A methionine stands out at this binding site, sitting on a strand among hydrophobic and polar neighbours, with charged and aromatic side chains on the loops nearby. It belongs to the target, a carboxypeptidase regulatory-like domain-containing protein from Pirellulales. The structures here were generated by a model, and the effects on binding were predicted from them, not measured.

Target sequence: MARWLLIIAAALMAGCGGGDGAMQVTGVVTDAGGTPIPCEGGMILFQPATTGESTSGKHATGEVKPDGTFTMMTRIPGDGMQQGQYKVVLQLWKNYDKQELAVPKKYGDAATTPLEATVDGDHTHFEFKVEP

Starting minibinder, 87 residues: MKKKYKLKYLYASGLDEKILEKIEEKLKKSSKKNPEEMFEELLKILKEFGFKIVAVNKDDLDYKGHFMIGFYEGKKYFMNVEFEEEN

A model of the two together, with the target as the first chain:
């Protein structure tokens, strides 16, 4: 067990420099009053606002817990995400089996979501207040 | 030159590594013309293994990654897959 963990950690350290591309990004989703929205959870996606070349990061996602908290990843937990300007797509499920959303459908589409985020050294924790 | 896509990585936090490896092995036998067809093949394989996919976030034409929530043997898994162009 411990041997494979050391190999993975060494590979990750060798593959990625520090300080530039990987930001540790967290946040919380609440209603307008700052209260968690009743849900079974969901997912949040930071989608690059520019589809052209170089000015935006790479898409990143996070699982949104029932208490509204999330941590972003690009591939695996802990790898963080790139700096950039993002549209923020949100799906919260009141009920997975019934496929019932806990927030309006507009948040679940990059073309209609009003949510945005700029990720940089000064902005790595986000509170998104959503309107029903 | 034909454009084809193959699996870059598949992630599923907490899933038994033996199951994940079997899914990857089956998916690696596939090579499709575009990421959408690769993703449909993945969904087919996941269903064959007993997953129930309840949420998917996938992007447009050029988006090569997909995020999923699925259930397997009563447990919830958050899954991420990415495909890459061969050559």
């Amino acid at each position: 067990m411990a041997r494979w963990l050391l190999i993975i950690a060494a590979a990750l350290m060798a593959g990625c420099g520090g300080g530039d591309g990987a930001m540790q990004v967290t946040g919380v989703v609440t209603d307008a009053g700052g209260t968690p929205i009743p849900c079974e959870g969901g997912m949040i996606l930071f989608q690059p606002a520019t589809t052209g070349e170089s000015t935006s990061g790479k898409h990143a996602t996070g699982e949104v817990k029932p208490d509204g908290t999330f941590t972003m990843m690009t591939r695996i937990p802990g790898d963080g995400m790139q700096q950039g300007q993002y549209k923020v797509v949100l799906q919260l499920w009141k009920n997975y089996d019934k496929q019932e959303l806990a927030v309006p459908k507009k948040y679940g589409d990059a073309a209609t979501t009003p949510l945005e985020a700029t990720v940089d050294g000064d902005h790595t924790h986000f509170e998104f207040k959503v309107e029903p | 030159m034909k454009k084809k896509y193959k699996l870059k990585y598949l992630y599923a936090s907490g899933l038994d590594e033996k199951i994940l490896e079997k899914i990857e092995e089956k998916l690696k036998k596939s090579s499709k013309k575009n990421p959408e067809e690769m993703f449909e093949e993945l969904l087919k394989i996941l269903k064959e293994f007993g997953f129930k996919i309840v949420a998917v976030n996938k992007d447009d034409l050029d988006y090569k990654g997909h995020f999923m929530i699925g259930f397997y043997e009563g447990k919830k898994y958050f899954m991420n897959v990415e495909f890459e162009e061969e050559n």

The binder met the target with four strands, and its Asn57, Ile69 and Phe78 all touched that methionine, Met43. Each mutant was built on and compared with the current lead, initially this starting design.

## Position 80

Changing binder asparagine 80 to glutamate was predicted to be deleterious. On the fourth strand, Asn80 had hydrogen-bonded to the backbone of target Thr74, which glutamate only grazed. Glutamate is longer and lacks an amide hydrogen bond donor, so it probably could not stand in. The pose also shifted, and binder Glu82 lost its salt bridge to target Lys58.

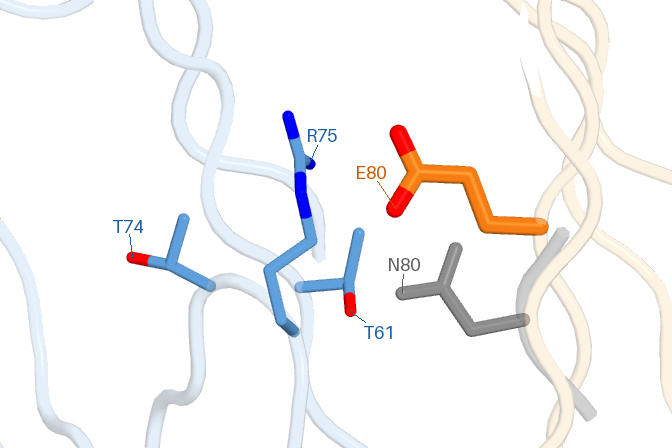
Binder asparagine 80 to glutamate near target Thr61, Thr74 and Arg75, with the old side chain gray, the new one orange and the target's residues blue. Only one of the repeated predictions is pictured each time, with dashes for its possible hydrogen bonds; the text goes by what most predictions agree on, which may be fewer bonds.

## Position 67

With binder phenylalanine 67 changed to methionine, computed binding went up. The third-strand ring had rested on target Leu45, His59 and Thr61. Methionine gave up His59, kept the others and reached Met43 and Ile44, suggesting that a flexible hydrophobic chain followed this surface better than a rigid ring. Binder Lys76 also gained a hydrogen bond to the backbone of target Glu40, and binder Asn80 switched from target Thr74 to Thr61. This became the current lead.

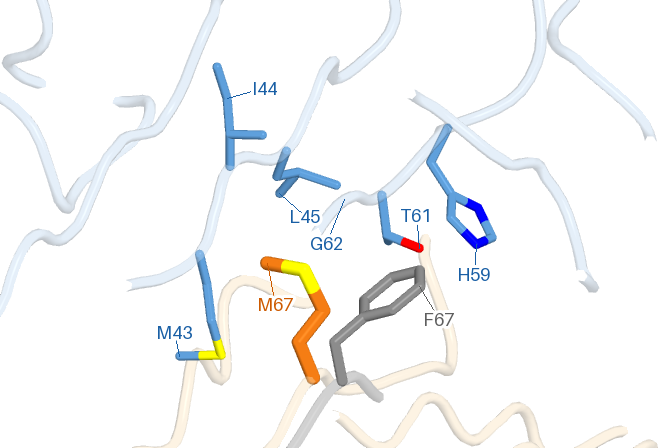
Binder phenylalanine 67 to methionine, with target Met43, Ile44, Leu45, His59, Thr61 and Gly62.

## Position 9

The change of binder tyrosine 9 to phenylalanine came out behind in the prediction. The first-strand ring still lay against target Arg75, but without its hydroxyl it could not hydrogen-bond to the Thr74 backbone. That may have been the cost in this setting, although binder Met67, Lys76 and Asn80 lost contacts too.

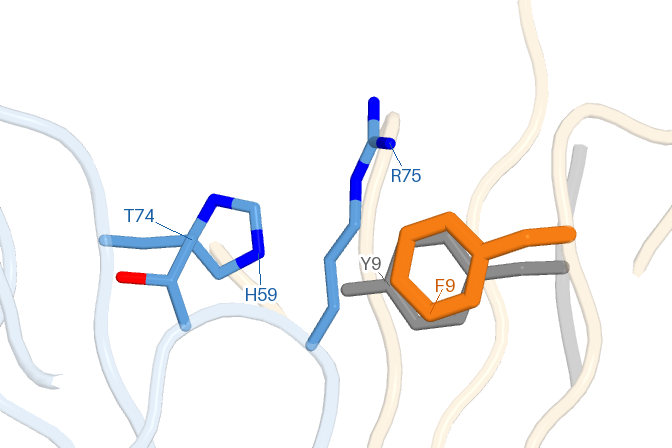
Binder tyrosine 9 to phenylalanine, with target His59, Thr74 and Arg75.

## Positions 9, 55, 61 and 71

A mutant combining binder tyrosine 9 to glutamine, alanine 55 to glycine, leucine 61 to alanine and phenylalanine 71 to tyrosine was predicted to bind much more weakly. Gln9 only brushed target Thr74 and Arg75, Gly55 gave up alanine's packing against target Trp93, and Tyr71 did not keep phenylalanine's contact with target Tyr96. Loop position 61 went from a faint contact to nothing steady, and the pose moved. Lost packing was a plausible cause, but no single change could be blamed.

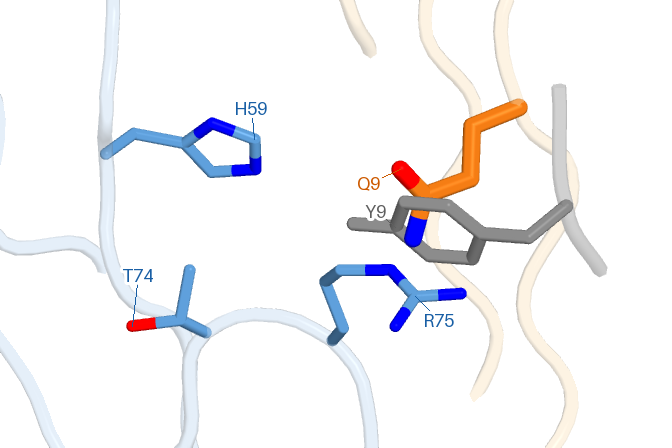
Binder tyrosine 9 to glutamine, with target His59, Thr74 and Arg75.

## Positions 54, 55, 67 and 80

Computed binding dropped sharply when the binder took valine 54 to proline, alanine 55 to aspartate, methionine 67 to valine and asparagine 80 to histidine together. The complex could not be placed reliably, so the new contacts were unknown. Second-strand Val54 had touched target Tyr96 and made a backbone hydrogen bond to Gln99, and proline lacks a backbone NH. Aspartate put a charge where alanine had met target Trp93, valine had less reach than methionine, and histidine replaced the amide bonded to target Thr61. Any of these could have contributed.

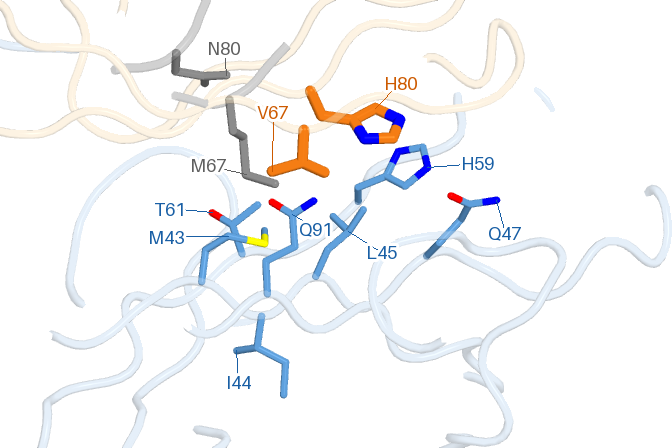
Binder methionine 67 to valine and asparagine 80 to histidine, with target Met43, Ile44, Leu45, Gln47, His59, Thr61 and Gln91.

## Positions 9, 59, 60 and 61

A mutant combining binder tyrosine 9 to phenylalanine, aspartate 59 to alanine, aspartate 60 to glycine and leucine 61 to glutamate was predicted to bind more tightly. Neither aspartate had engaged the target firmly. Now Ala59, on the second strand, nestled against target Leu45 and His59, and the loop backbone at Gly60 hydrogen-bonded to target Gln47. Glu61 found no steady partner, while Phe9 again kept target Arg75 and lost Thr74. Elsewhere, binder Ser13 and Asn57 gained hydrogen bonds to target Glu63 and Gln91, respectively.

Small, uncharged residues may have let this stretch approach more closely. Since Phe9 had been unfavorable alone, the gain probably came from the other changes or the combination. All four were carried into the new current lead.

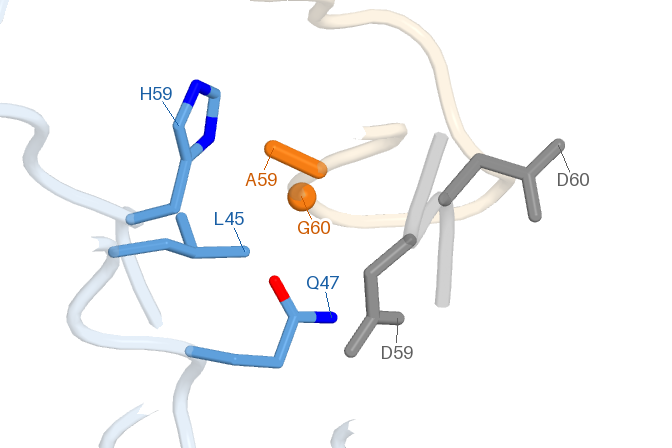
Binder aspartate 59 to alanine and aspartate 60 to glycine, with target Leu45, Gln47 and His59 and the old binder laid onto the new pose.

## Position 76

Despite conserving charge, binder lysine 76 to arginine was predicted to be strongly deleterious. The fourth-strand lysine had formed a salt bridge with target Glu63 and leaned on Tyr96. Arginine kept both, added packing against Glu63 and hydrogen-bonded to Tyr96, so the contacts did not explain the drop.

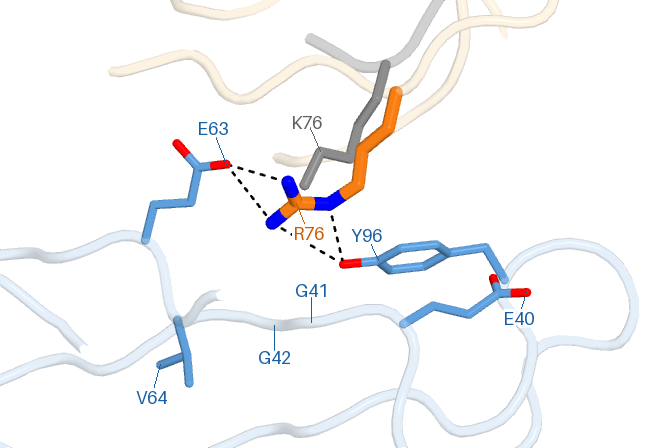
Binder lysine 76 to arginine, with target Glu40, Gly41, Gly42, Glu63, Val64 and Tyr96.

## Positions 9, 58, 61 and 69

Together, binder phenylalanine 9 to isoleucine, lysine 58 to proline, glutamate 61 to arginine and isoleucine 69 to leucine came out far behind in the prediction. Ile9 lost target Arg75, and Leu69 kept target Met43 but not Gly42 or Tyr96. Pro58 picked up target His59, whereas Arg61 made only glancing contacts. The pose shifted, and binder Tyr11 came away from target Met73 and Ile76. The losses were too scattered to assign to one change.

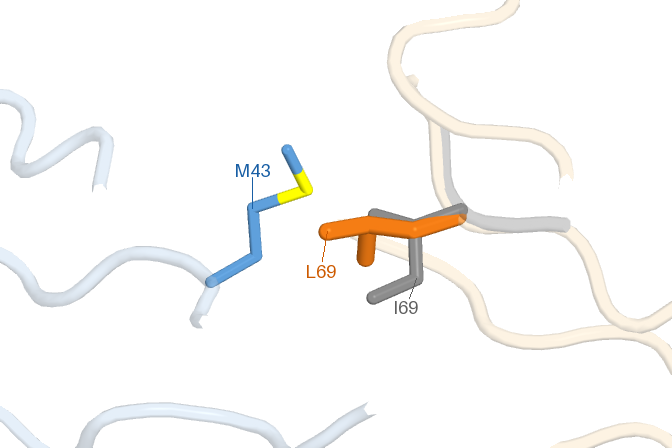
Binder isoleucine 69 to leucine, with target Met43 and the old binder laid onto the new pose.

## Position 56

Computed binding went down steeply with binder valine 56 to phenylalanine. This second-strand valine had only skimmed target Met43 and Gln91, and the ring did no more than skim Met43. Further along, binder Ala59 lost target Leu45 and binder Gly60 lost its bond to target Gln47. The extra bulk may have disturbed that stretch without adding useful packing.

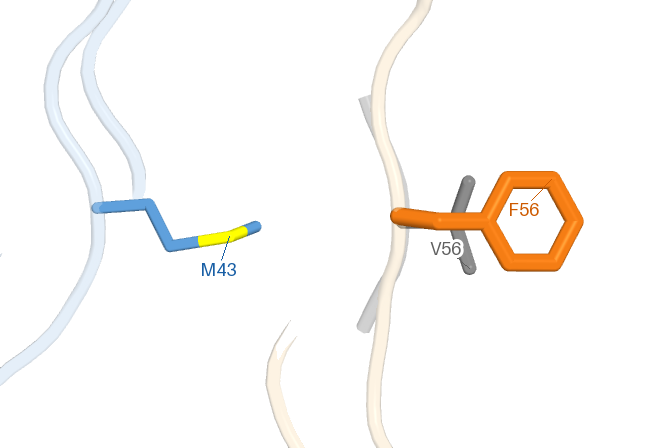
Binder valine 56 to phenylalanine, with target Met43.

## Position 69

On its own, binder isoleucine 69 to leucine was predicted to weaken binding greatly. Both third-strand residues touched target Gly42, Met43 and Tyr96, so their contacts gave no clear reason. Beta-branched isoleucine generally suits strands better and may have held the sheet in a better shape. Consistent with a wider disturbance, binder Ser13 lost target Glu63 and binder Ala59 lost target Leu45.

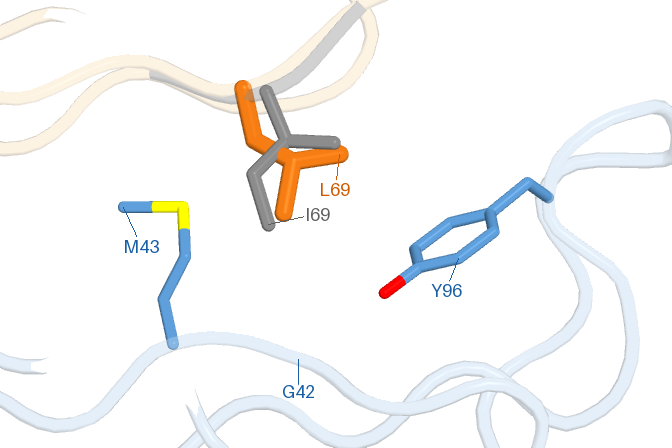
Binder isoleucine 69 to leucine, with target Gly42, Met43 and Tyr96.

## Position 76 again

The mutant with binder lysine 76 changed to glutamate fell far behind in the prediction. It gave no trustworthy pose, but replacing lysine's salt bridge with a negative charge facing target Glu63 would be expected to cause repulsion. Charge could not be the whole story at this position, given the arginine result.

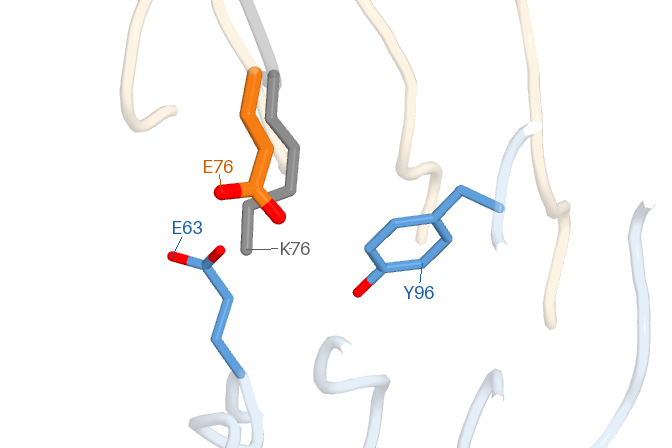
Binder lysine 76 to glutamate, laid onto the earlier design's pose, with target Glu63 and Tyr96.

## Position 61

Binder glutamate 61 to valine was predicted to be highly deleterious. The loop glutamate had no steady partner, whereas valine touched target Lys58, and binder Ser13 lost its bond to target Glu63. These contacts hardly accounted for so large a drop. Glutamate may have suited the loop's shape or the nearby positive charges better.

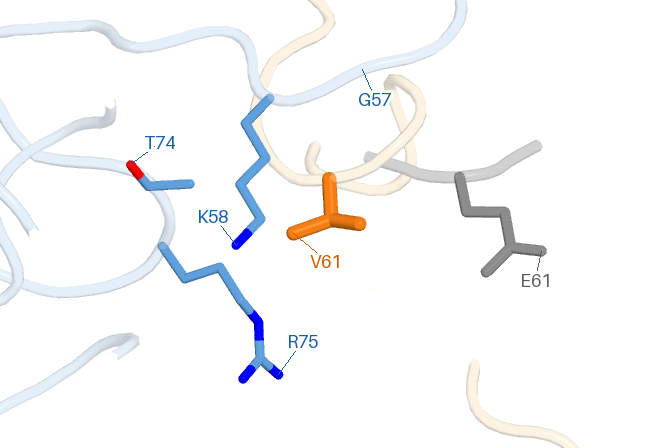
Binder glutamate 61 to valine, with target Gly57, Lys58, Thr74 and Arg75 and the old binder laid onto the new pose.

## Position 80 again

Changing binder asparagine 80 to threonine sent computed binding down a long way. In the current lead, the amide hydrogen-bonded to the backbone of target Thr74 and Arg75. The shorter threonine made only faint contact with target Thr61, Met73 and Arg75, and binder Gly60 lost its bond to target Gln47. As with glutamate, the result suggested that this spot needed asparagine's particular reach and donor group.

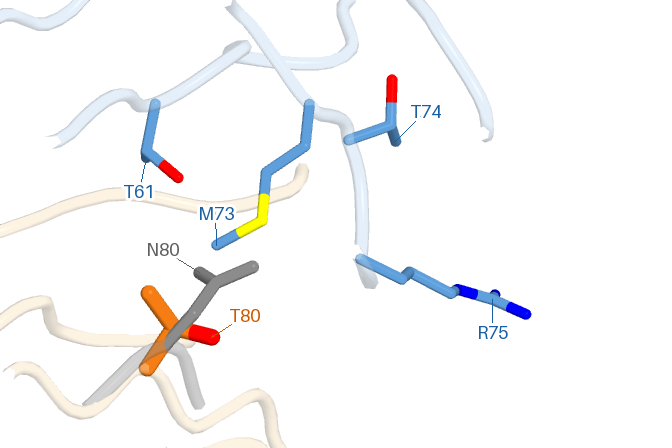
Binder asparagine 80 to threonine, with target Thr61, Met73, Thr74 and Arg75.

## Position 79

Binder methionine 79 to phenylalanine was predicted to be beneficial. Neither residue steadily touched the target from this fourth-strand position, so the effect was presumably indirect, perhaps through packing within the binder. Binder Asn57 gained packing against target Gln91 and a hydrogen bond to the Gly108 backbone. Binder Lys76 regained its bond to target Glu40, although binder Ser13 lost target Glu63. This mutant became the current lead.

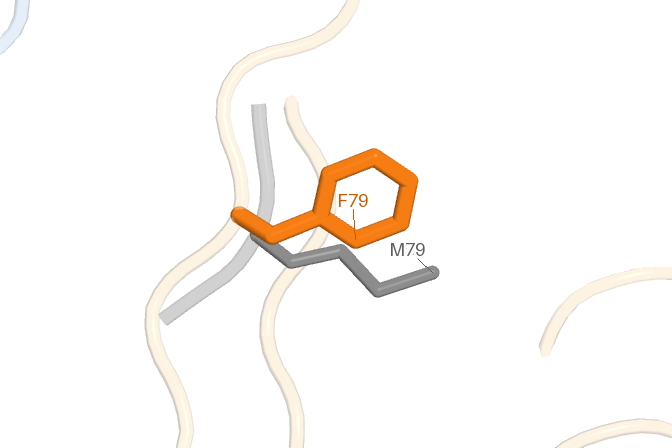
Binder methionine 79 to phenylalanine, with no target residue close enough to be drawn.

## Position 56 again

With binder valine 56 changed to proline, the design was predicted to bind more weakly. Valine's light contacts vanished, binder Val54 lost its backbone bond to target Gln99, and binder Ile69 lost target Gly42. Proline probably distorted the strand. Like phenylalanine, it suggested that this position mattered mainly for keeping its neighbours in place.

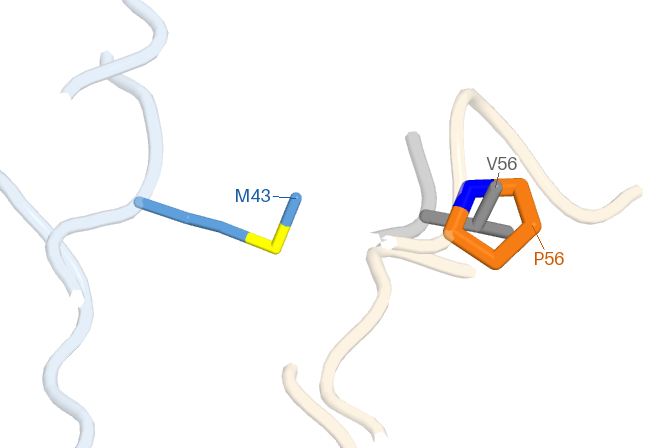
Binder valine 56 to proline, with target Met43.

## Position 78

Binder phenylalanine 78 to leucine came out far behind in the prediction. The fourth-strand ring had spanned target Met43, Thr61, Gly62, Glu63 and Met73, whereas leucine reached only Glu63. Binder Met67 picked up target Gly62 and Glu63 but lost Ile44, which apparently did not make up for the missing aromatic face.

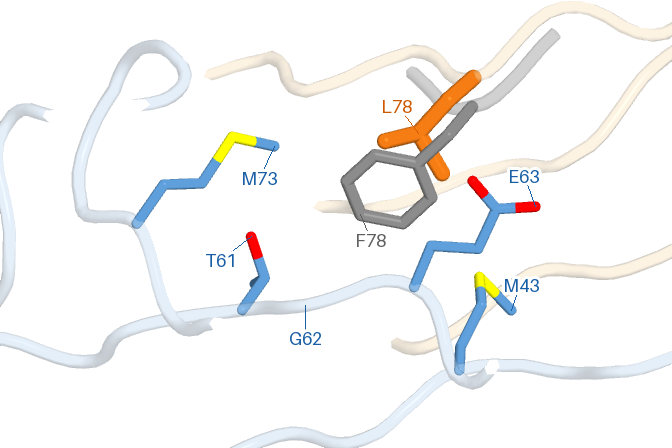
Binder phenylalanine 78 to leucine, with target Met43, Thr61, Gly62, Glu63 and Met73.

## What this target wants

The best design was the lead that acquired Phe79, and it also carried Phe9, Ala59, Gly60, Glu61 and Met67. It was predicted to bind far more tightly than the starting design, with a confidently modelled interface.

Final sequence: MKKKYKLKFLYASGLDEKILEKIEEKLKKSSKKNPEEMFEELLKILKEFGFKIVAVNKAGEDYKGHMMIGFYEGKKYFFNVEFEEEN

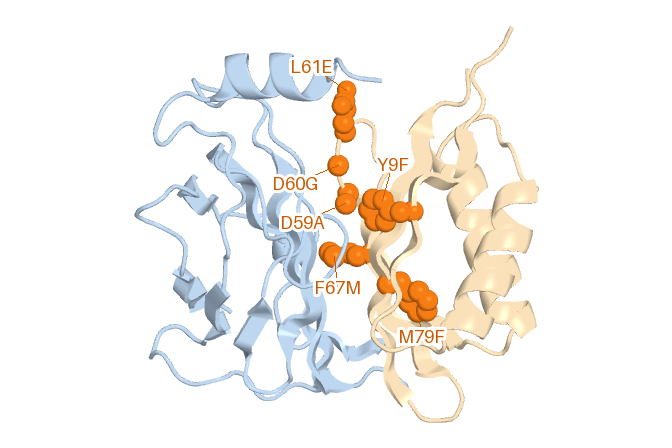
The final complex, with the target pale blue, the binder pale orange and side chains that differ from the start as orange spheres.

The predictions favored a closely fitted hydrophobic patch over target Met43: flexible methionine at binder position 67, beta-branched isoleucine at 69 and a broad aromatic ring at 78. Around it, they favored binder Lys76 against target Glu63 and Tyr96, and binder Asn80 against the backbone of target Thr74 and Arg75.

At the edges, the best model kept a ring at binder position 9 against target Arg75, with binder Val54, Ala55 and Phe71 against target Tyr96 or Trp93. Small residues at binder positions 59 and 60 suited target Leu45, His59 and Gln47, though all this evidence on the edges came largely from combined changes. Even with little direct contact, binder Val56, Glu61 and Phe79 were preferred to the alternatives tried singly.

The predictions argued against an acid at binder position 76 or 80, bulk or proline at 56, and a smaller side chain at 78. Seemingly mild swaps also fared badly at 69 and 76, even with the same target residues in reach.